# Swapping nanobody residues against mitomycin resistance protein

A tryptophan, the first of an adjacent pair, sits at the heart of this site on the mitomycin resistance protein of Actinomycetes. The binder is a 125-residue nanobody.

Target sequence: MSSELSELANVGPAVAAYFDRIGVTAIAQLRGQDPVELYERMSAAHGRRLDPCLLDTVMSAVDQAEGKPARPWWHYTPDRKRLLAGTRP

Starting nanobody: QVQLVESGGGSVQAGGSLRLSCAASGSISDLYAVGWFRQAPGKEREGVAALNLVLESRYYANSVKGRFTVSLDNAKNTVYLQMNSLKPEDTALYYCAAMAPSDGYDSPGSDWDYWGQGTQVTVSA

Computed backbone of the complex, before any changes:
């Protein structure tokens, strides 16, 4: 069964599986969510900190769910680096 | 370090096809992403198509969706851009680019660490 989330740009089967592990399977569930919190829940469910670049895709997914333009994942990289500054393992 | 060398550019009539190749000197399997950018005269460089090798996803600019396909041949260590139904507005210098894996924190600079020299594509009306 393909995920509804795979309809979003930048979201393929691997990213959809990370969302599924935290109970996110519908686009409506992304509206109003904090991408950093979603990424941290994904990491907790995975059992270790996931590649920080995944956060770029999570930010894109939330923006798209809120009706903003689909942009390439690397559009979000400067924001991700800023948001994760000081959380270095 | 990875060095990228593009080939396959040239002149073609509108409606035609070209396939660009990007040969890498290092292992492509160690990269985070690979992709293609283009720059037309007087315009900013734009991302055209990319493969995210870690997240197993693809990106295509809206202007090329359904016409362009990015792919990877690991055995040949080569990234391809298949360009079909070419239009005059596709005329540009096309660059292959790659992202190295990183810790994703405090690193300065560009998301895309490695760049080729570019190959020209010219589409006549």
């Amino acid at each position: 069964m393909s995920s509804e989330l795979s309809e979003l740009a930048n979201v393929g089967p691997a990213v959809a599986a990370y969302f599924d592990r935290i109970g996110v399977t519908a686009i409506a569930q992304l509206r109003g969510q904090d991408p950093v919190e979603l990424y941290e829940r994904m990491s907790a469910a995975h059992g270790r900190r996931l590649d920080p670049c995944l956060l770029d895709t999570v930010m894109s997914a939330v923006d798209q769910a809120e009706g903003k333009p689909a942009r390439p994942w690397w559009h979000y990289t400067p924001d991700r680096k800023r948001l994760l500054a000081g959380t270095r393992p | 370090q990875v060095q990228l060398v593009e080939s396959g550019g040239g002149s073609v009539q509108a409606g035609g096809s070209l396939r660009l190749s990007c040969a890498a000197s290092g292992s492509i399997s160690d990269l985070y992403a690979v992709g293609w950018f283009r720059q037309a005269p007087g315009k900013e460089r734009e991302g055209v198509a990319a493969l995210n090798l870690v997240l197993e996803s693809r990106y295509y600019a809206n202007s090329v969706k359904g016409r362009f396909t990015v792919s990877l041949d690991n055995a040949k260590n080569t990234v391809y851009l298949q360009m079909n139904s070419l239009k005059p507005e596709d005329t540009a210098l096309y660059y292959c680019a790659a992202m190295a894996p990183s810790d994703g924190y405090d690193s300065p600079g560009s998301d895309w660490d490695y760049w080729g020299q570019g190959t020209q594509v010219t589409v006549s009306a």

Target W73 initially touches binder A33, A50, N52 and Y59, while its neighbour W74 reaches the framework and CDR3 as well. Numbering runs sequentially along each chain. Structures are predicted and outcomes come from comparing the modelled interfaces, so nothing is measured. Each candidate is built on the template, the best design so far.

## S57R and Y105F

Binder S57 in CDR2 grazes target N10 and G12. Y105 in CDR3 hydrogen-bonds to target R49 and lies against P52, L84, R88 and P89. The candidate scores far below the template. No reliable pose emerges, so contacts cannot assign the blame.

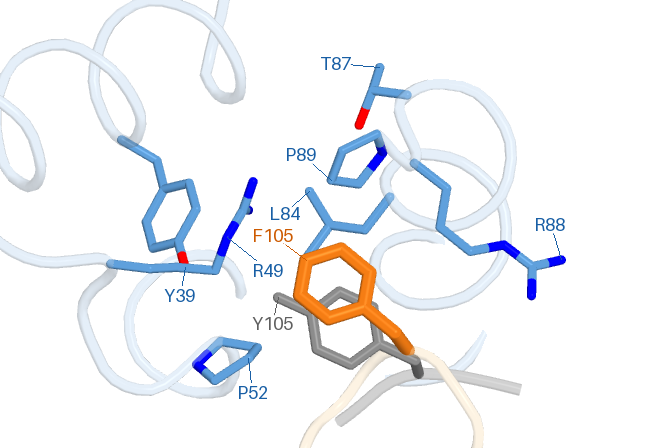
Y105F near target R49, P52 and R88, with the old side chain gray, the new one orange and target residues blue. Dashes in these pictures mark polar contacts in a single prediction; the discussion ignores those that don't recur across predictions.

## N52V and L55I

In CDR2, N52 rests on target W73 and L55 on target L54. Predicted binding is sharply reduced. The model cannot place the binder confidently; branching close to the backbone may suit one or both positions poorly.

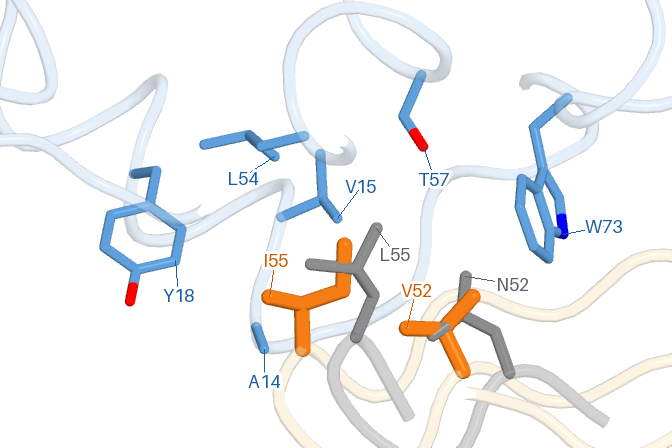
N52V and L55I beside target V15, L54 and W73.

## Y59L and M99I

Binder Y59 spans target P72, W73 and W74, and binder M99 also meets W74. The modelled interaction gets much weaker. The pose is uncertain, though losing an aromatic face beside the tryptophans is a plausible cost.

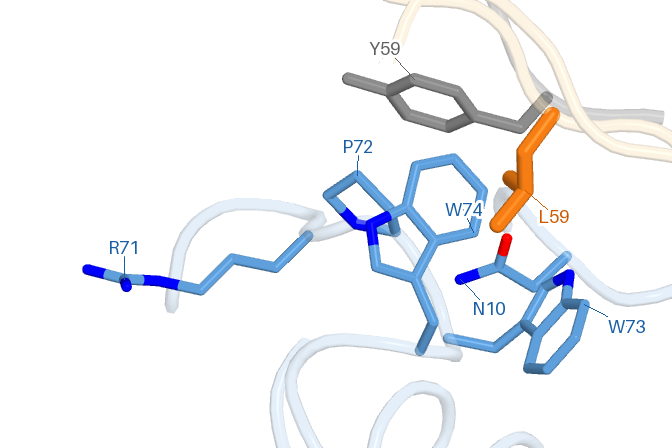
Y59L beside target P72, W73 and W74.

## W112F

W112 in CDR3 leans on target W74. Predicted binding is essentially unchanged, and the template stays. Phenylalanine keeps that contact, suggesting a smaller ring suffices, although binder Y59 loses target W74 and binder S107 loses its backbone bond to target K81.

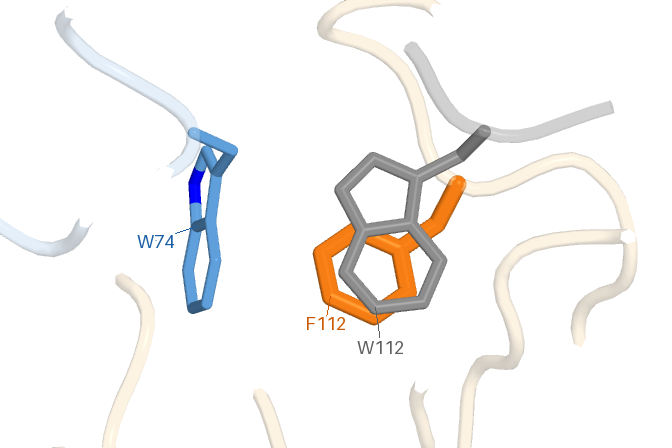
W112F against target W74.

## Y105F and D106E

Binder Y105 hydrogen-bonds to target R49, and binder D106 forms a salt bridge with target R88. This pair scores about level with the template and is set aside. E106 keeps the bridge, while F105 retains most packing without the hydrogen bond. The hydroxyl looks dispensable, which casts suspicion on S57R in the first candidate.

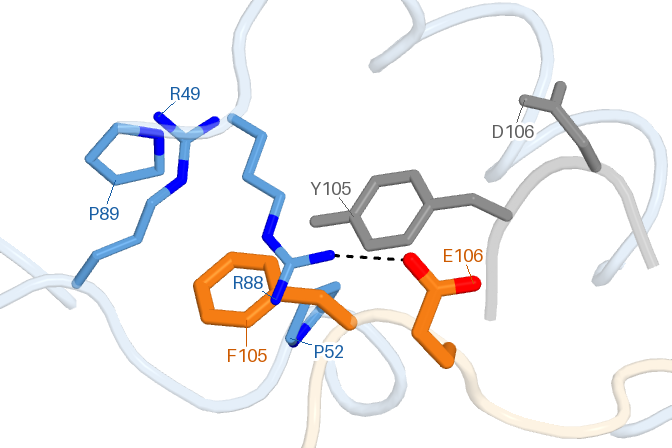
Y105F and D106E near target R49 and R88, with the old binder laid onto the new pose.

## A33L

A33 in CDR1 sits against target W73. With leucine, the nanobody is far less likely to bind, by the model. No dependable pose results, probably because the space fits little more than a methyl group.

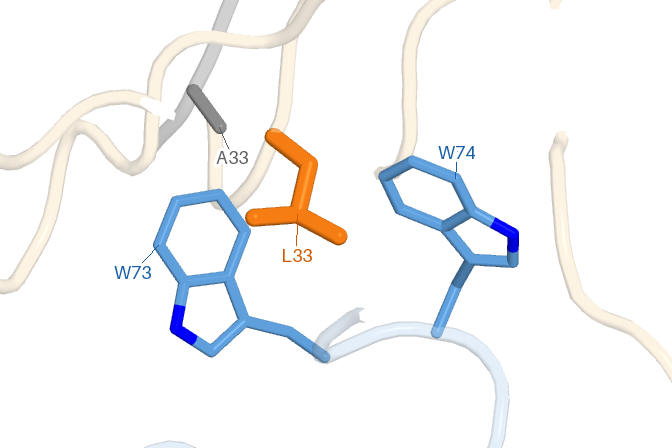
A33L beside target W73 and W74.

## L55F and S57H

Binder L55 contacts target L54, while binder S57 skims target N10 and G12. Predicted affinity decreases. Yet F55 adds target A14, V15 and Y18, and H57 bonds to the target N10 backbone and touches W73. These added contacts do not explain the loss.

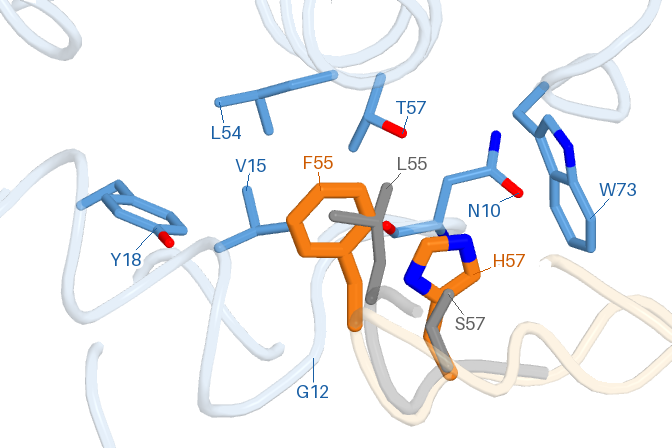
L55F and S57H among target N10, V15, Y18, L54 and W73.

## S107G and P108G

In CDR3, S107 makes a backbone hydrogen bond to target K81, which binder P108 only brushes. The modelled interaction gets stronger, and both swaps enter the template. Each glycine now bonds to K81 through its backbone. Replacing proline frees an amide hydrogen, and the added flexibility may help the loop settle against the target helix.

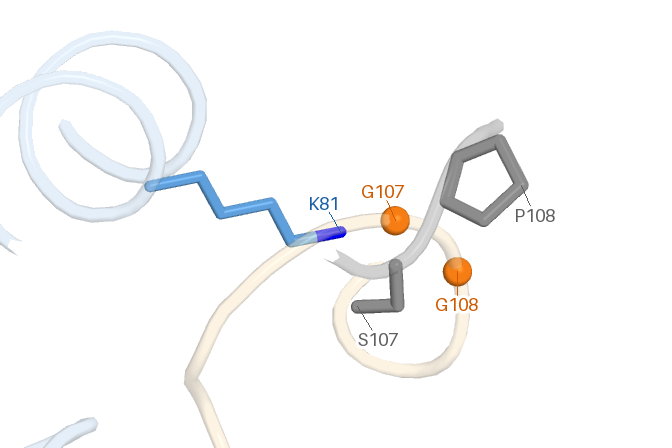
S107G and P108G beside target K81.

## S57N and R58Y

In this template, binder S57 and R58 both hydrogen-bond to the backbone of target N10. The candidate scores below the template. N57 keeps its bond, but Y58 loses the backbone-to-backbone link, a possible cause of the drop.

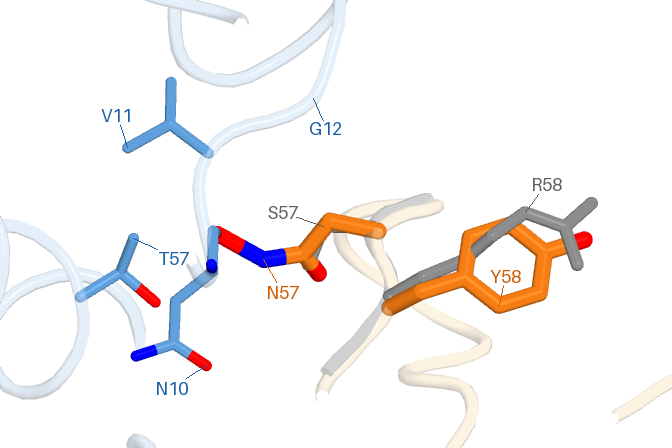
S57N and R58Y near target N10, V11 and G12.

## Y32R and Y105E

Y32 in CDR1 rests on target C53; binder Y105 bonds to target R49 and covers P52, T87, R88 and P89. Predicted affinity increases, and both swaps carry forward. R32 forms a salt bridge with target D51, and binder V54 and L55 gain contact with target C53. E105 merely grazes target P52, so the new charge pair seems the likelier source of the gain, though neither swap is isolated.

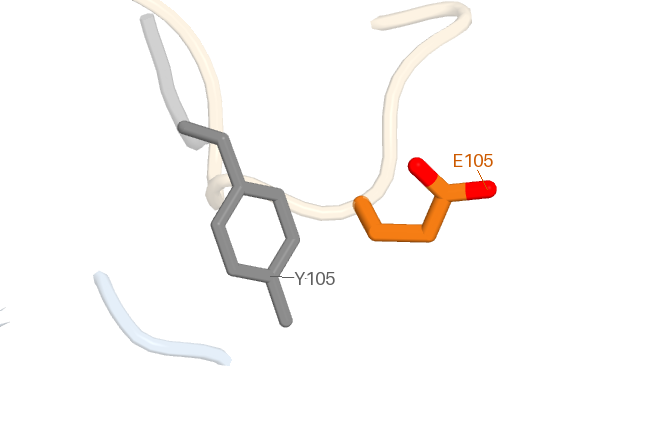
Y105E with the old binder laid onto the new pose and no target residue close enough to draw.

## L51D and Y59W

Binder L51 hardly reaches target W73, whereas binder Y59 lies along target R71 through W74. Predicted binding holds steady, leaving the template as it is. W59 adds contact with target N10 and a bond to the A70 backbone, but binder R32 loses its salt bridge. Gains and losses may cancel.

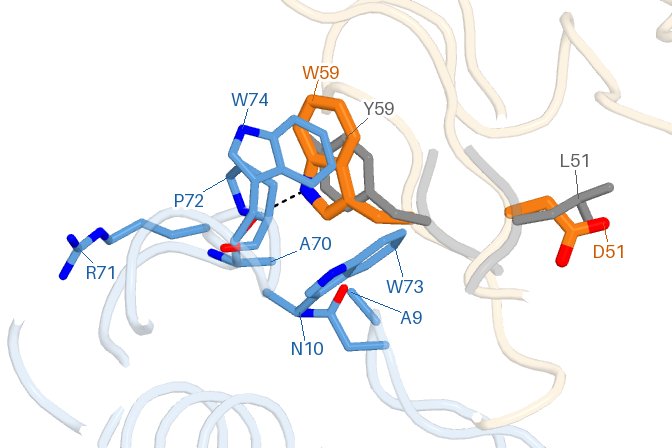
L51D and Y59W near target N10, A70, W73 and W74.

## N52Y

Binder N52 lies against target W73. Tyrosine here makes the modelled interaction much weaker. It reaches target C53 and T57 as well, but the bridge from binder R32 disappears, suggesting that the bulky ring disturbs the neighbouring fit.

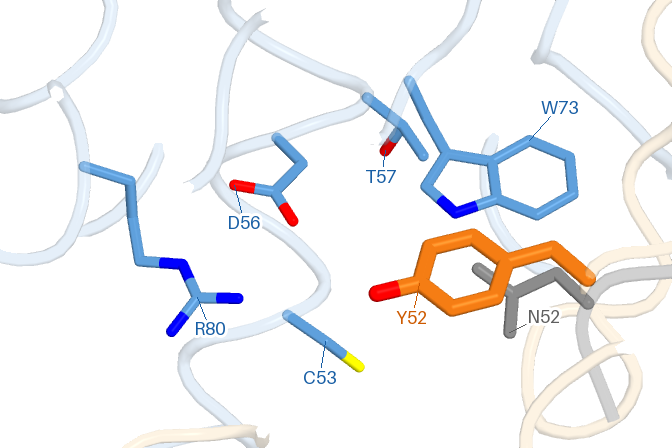
N52Y among target C53, T57 and W73.

## N52T

The same asparagine on target W73 becomes threonine. Predicted affinity decreases steeply. T52 still touches W73, yet binder R32 loses its bridge and V54 parts from target D51 and C53. Bulk alone cannot explain this position; asparagine's particular shape and polarity probably matter.

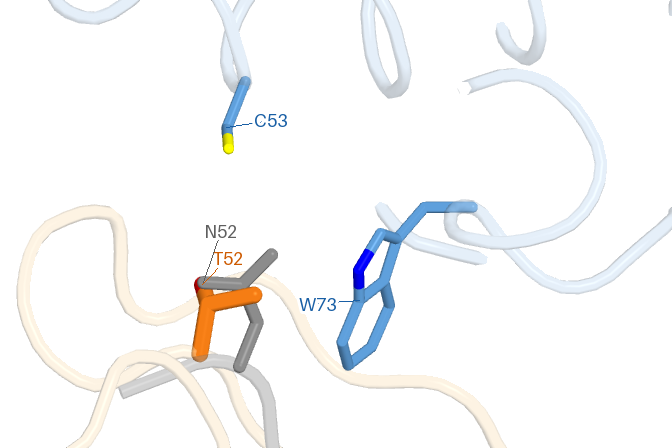
N52T beside target C53 and W73.

## R32Y and G109S

Binder R32 pairs with target D51, and G109 in CDR3 lightly touches target T77 and K81. The candidate scores far below the template. Y32 returns to target C53 without a bridge, S109 makes only glancing contacts, and binder G108 loses its bond to target K81. Both the missing charge and a disturbed loop could contribute.

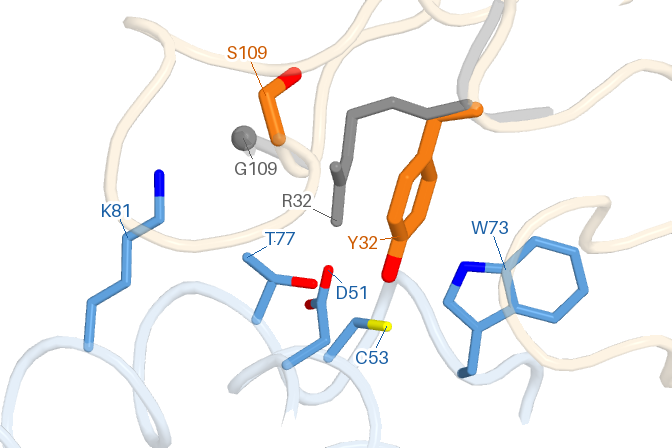
R32Y and G109S with target D51, C53, T77 and K81.

## W112F on the current template

Binder W112 still leans on target W74, now with CDR1 and CDR3 altered. Predicted binding is improved, and F112 joins the template. It keeps the W74 contact, which binder Y59 again loses, while binder G108 gains a backbone bond to target R80. The smaller ring may let the glycine-rich loop seat better, which would explain why the swap was neutral earlier.

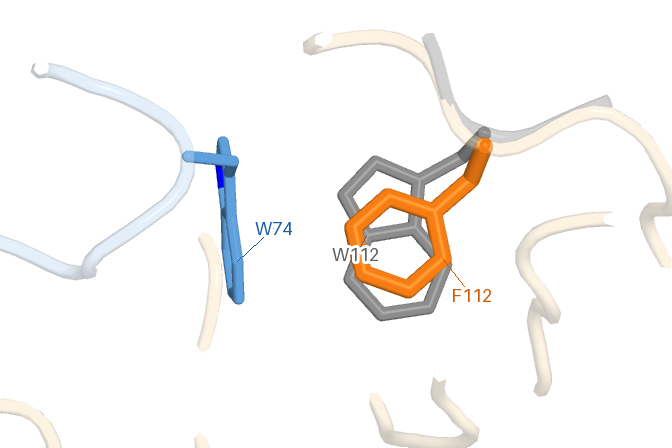
W112F beside target W74.

## G107S

Binder G107 bonds through its backbone to target R80. Restoring serine makes the nanobody less likely to bind, by the model. S107 touches target P52 instead, and binder G108 also loses its R80 bond. This single swap suggests that glycine allows the backbone shape those bonds need.

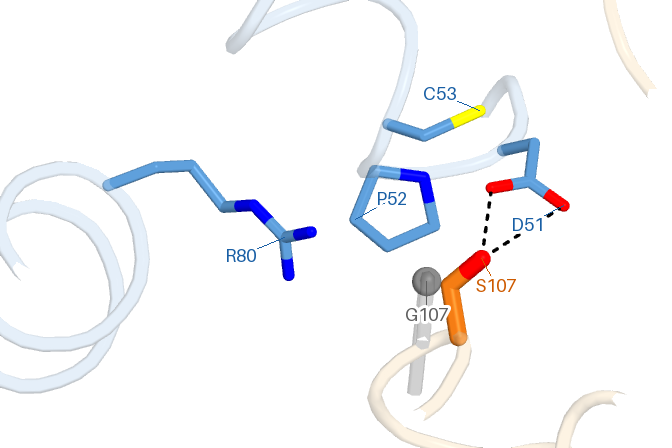
G107S near target P52 and R80.

## N52R and G107T

Binder N52 contacts target W73, and binder G107 bonds to target R80. Predicted binding is greatly reduced. R52 adds a bond to the target C53 backbone, but binder V54 loses its packing. T107 only brushes target P52, and the R80 bonds from binder positions 106 and 107 vanish. Either swap could be costly.

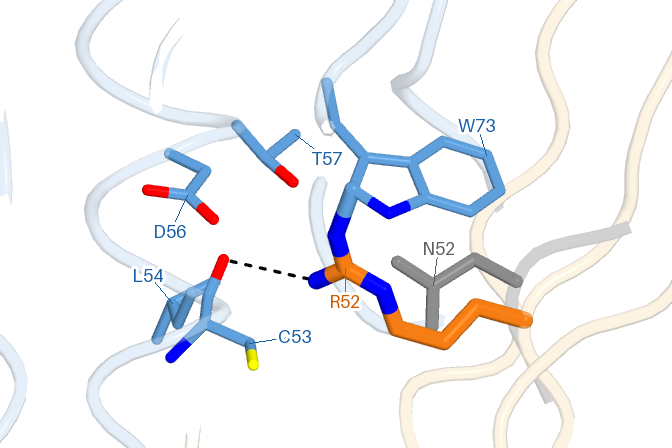
N52R among target C53, D56, T57 and W73.

## N52R and G107D

The same binder residues, on target W73 and R80, now become arginine and aspartate. The modelled interaction gets far weaker. New salt bridges do form, from R52 to target D56 and from D107 to target R80 and K81. However, D107 sits near the like charge of target D51, and binder R32 and V54 lose their contacts there, which probably outweighs the additions.

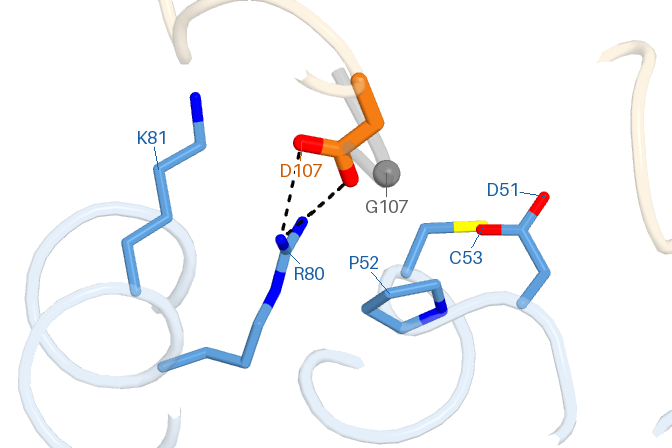
G107D near target D51, R80 and K81.

## The final template

The best design carries Y32R, Y105E, S107G, P108G and W112F. It scores far above the starting nanobody, with a confidently predicted interface.

Final sequence: QVQLVESGGGSVQAGGSLRLSCAASGSISDLRAVGWFRQAPGKEREGVAALNLVLESRYYANSVKGRFTVSLDNAKNTVYLQMNSLKPEDTALYYCAAMAPSDGEDGGGSDFDYWGQGTQVTVSA

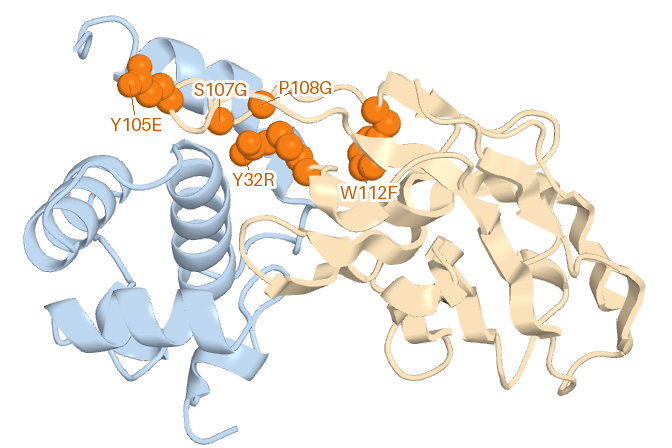
The final complex, with the target pale blue, the binder pale orange and the changed side chains as orange spheres.

## What this target wants

The predictions favor a close fit around target W73 and W74: small alanines at binder 33 and 50, asparagine at 52, and the larger F37, Y59, M99 and F112. Of these, F37 and A50 are untested by swaps.

Nearby, they favor arginine at binder 32 facing target D51, aliphatic V54 and L55 against target C53, and binder S57 and R58 bonded to the target N10 backbone. Glycines at binder 107 and 108 offer backbone bonds to target R80 and K81, while binder 105 appears not to need a ring.

The modelled results argue against leucine at binder 33, any tested replacement of N52, and side chains at 107, especially an acid beside target D51. Extra contacts are a poor guide to predicted affinity when they displace existing ones.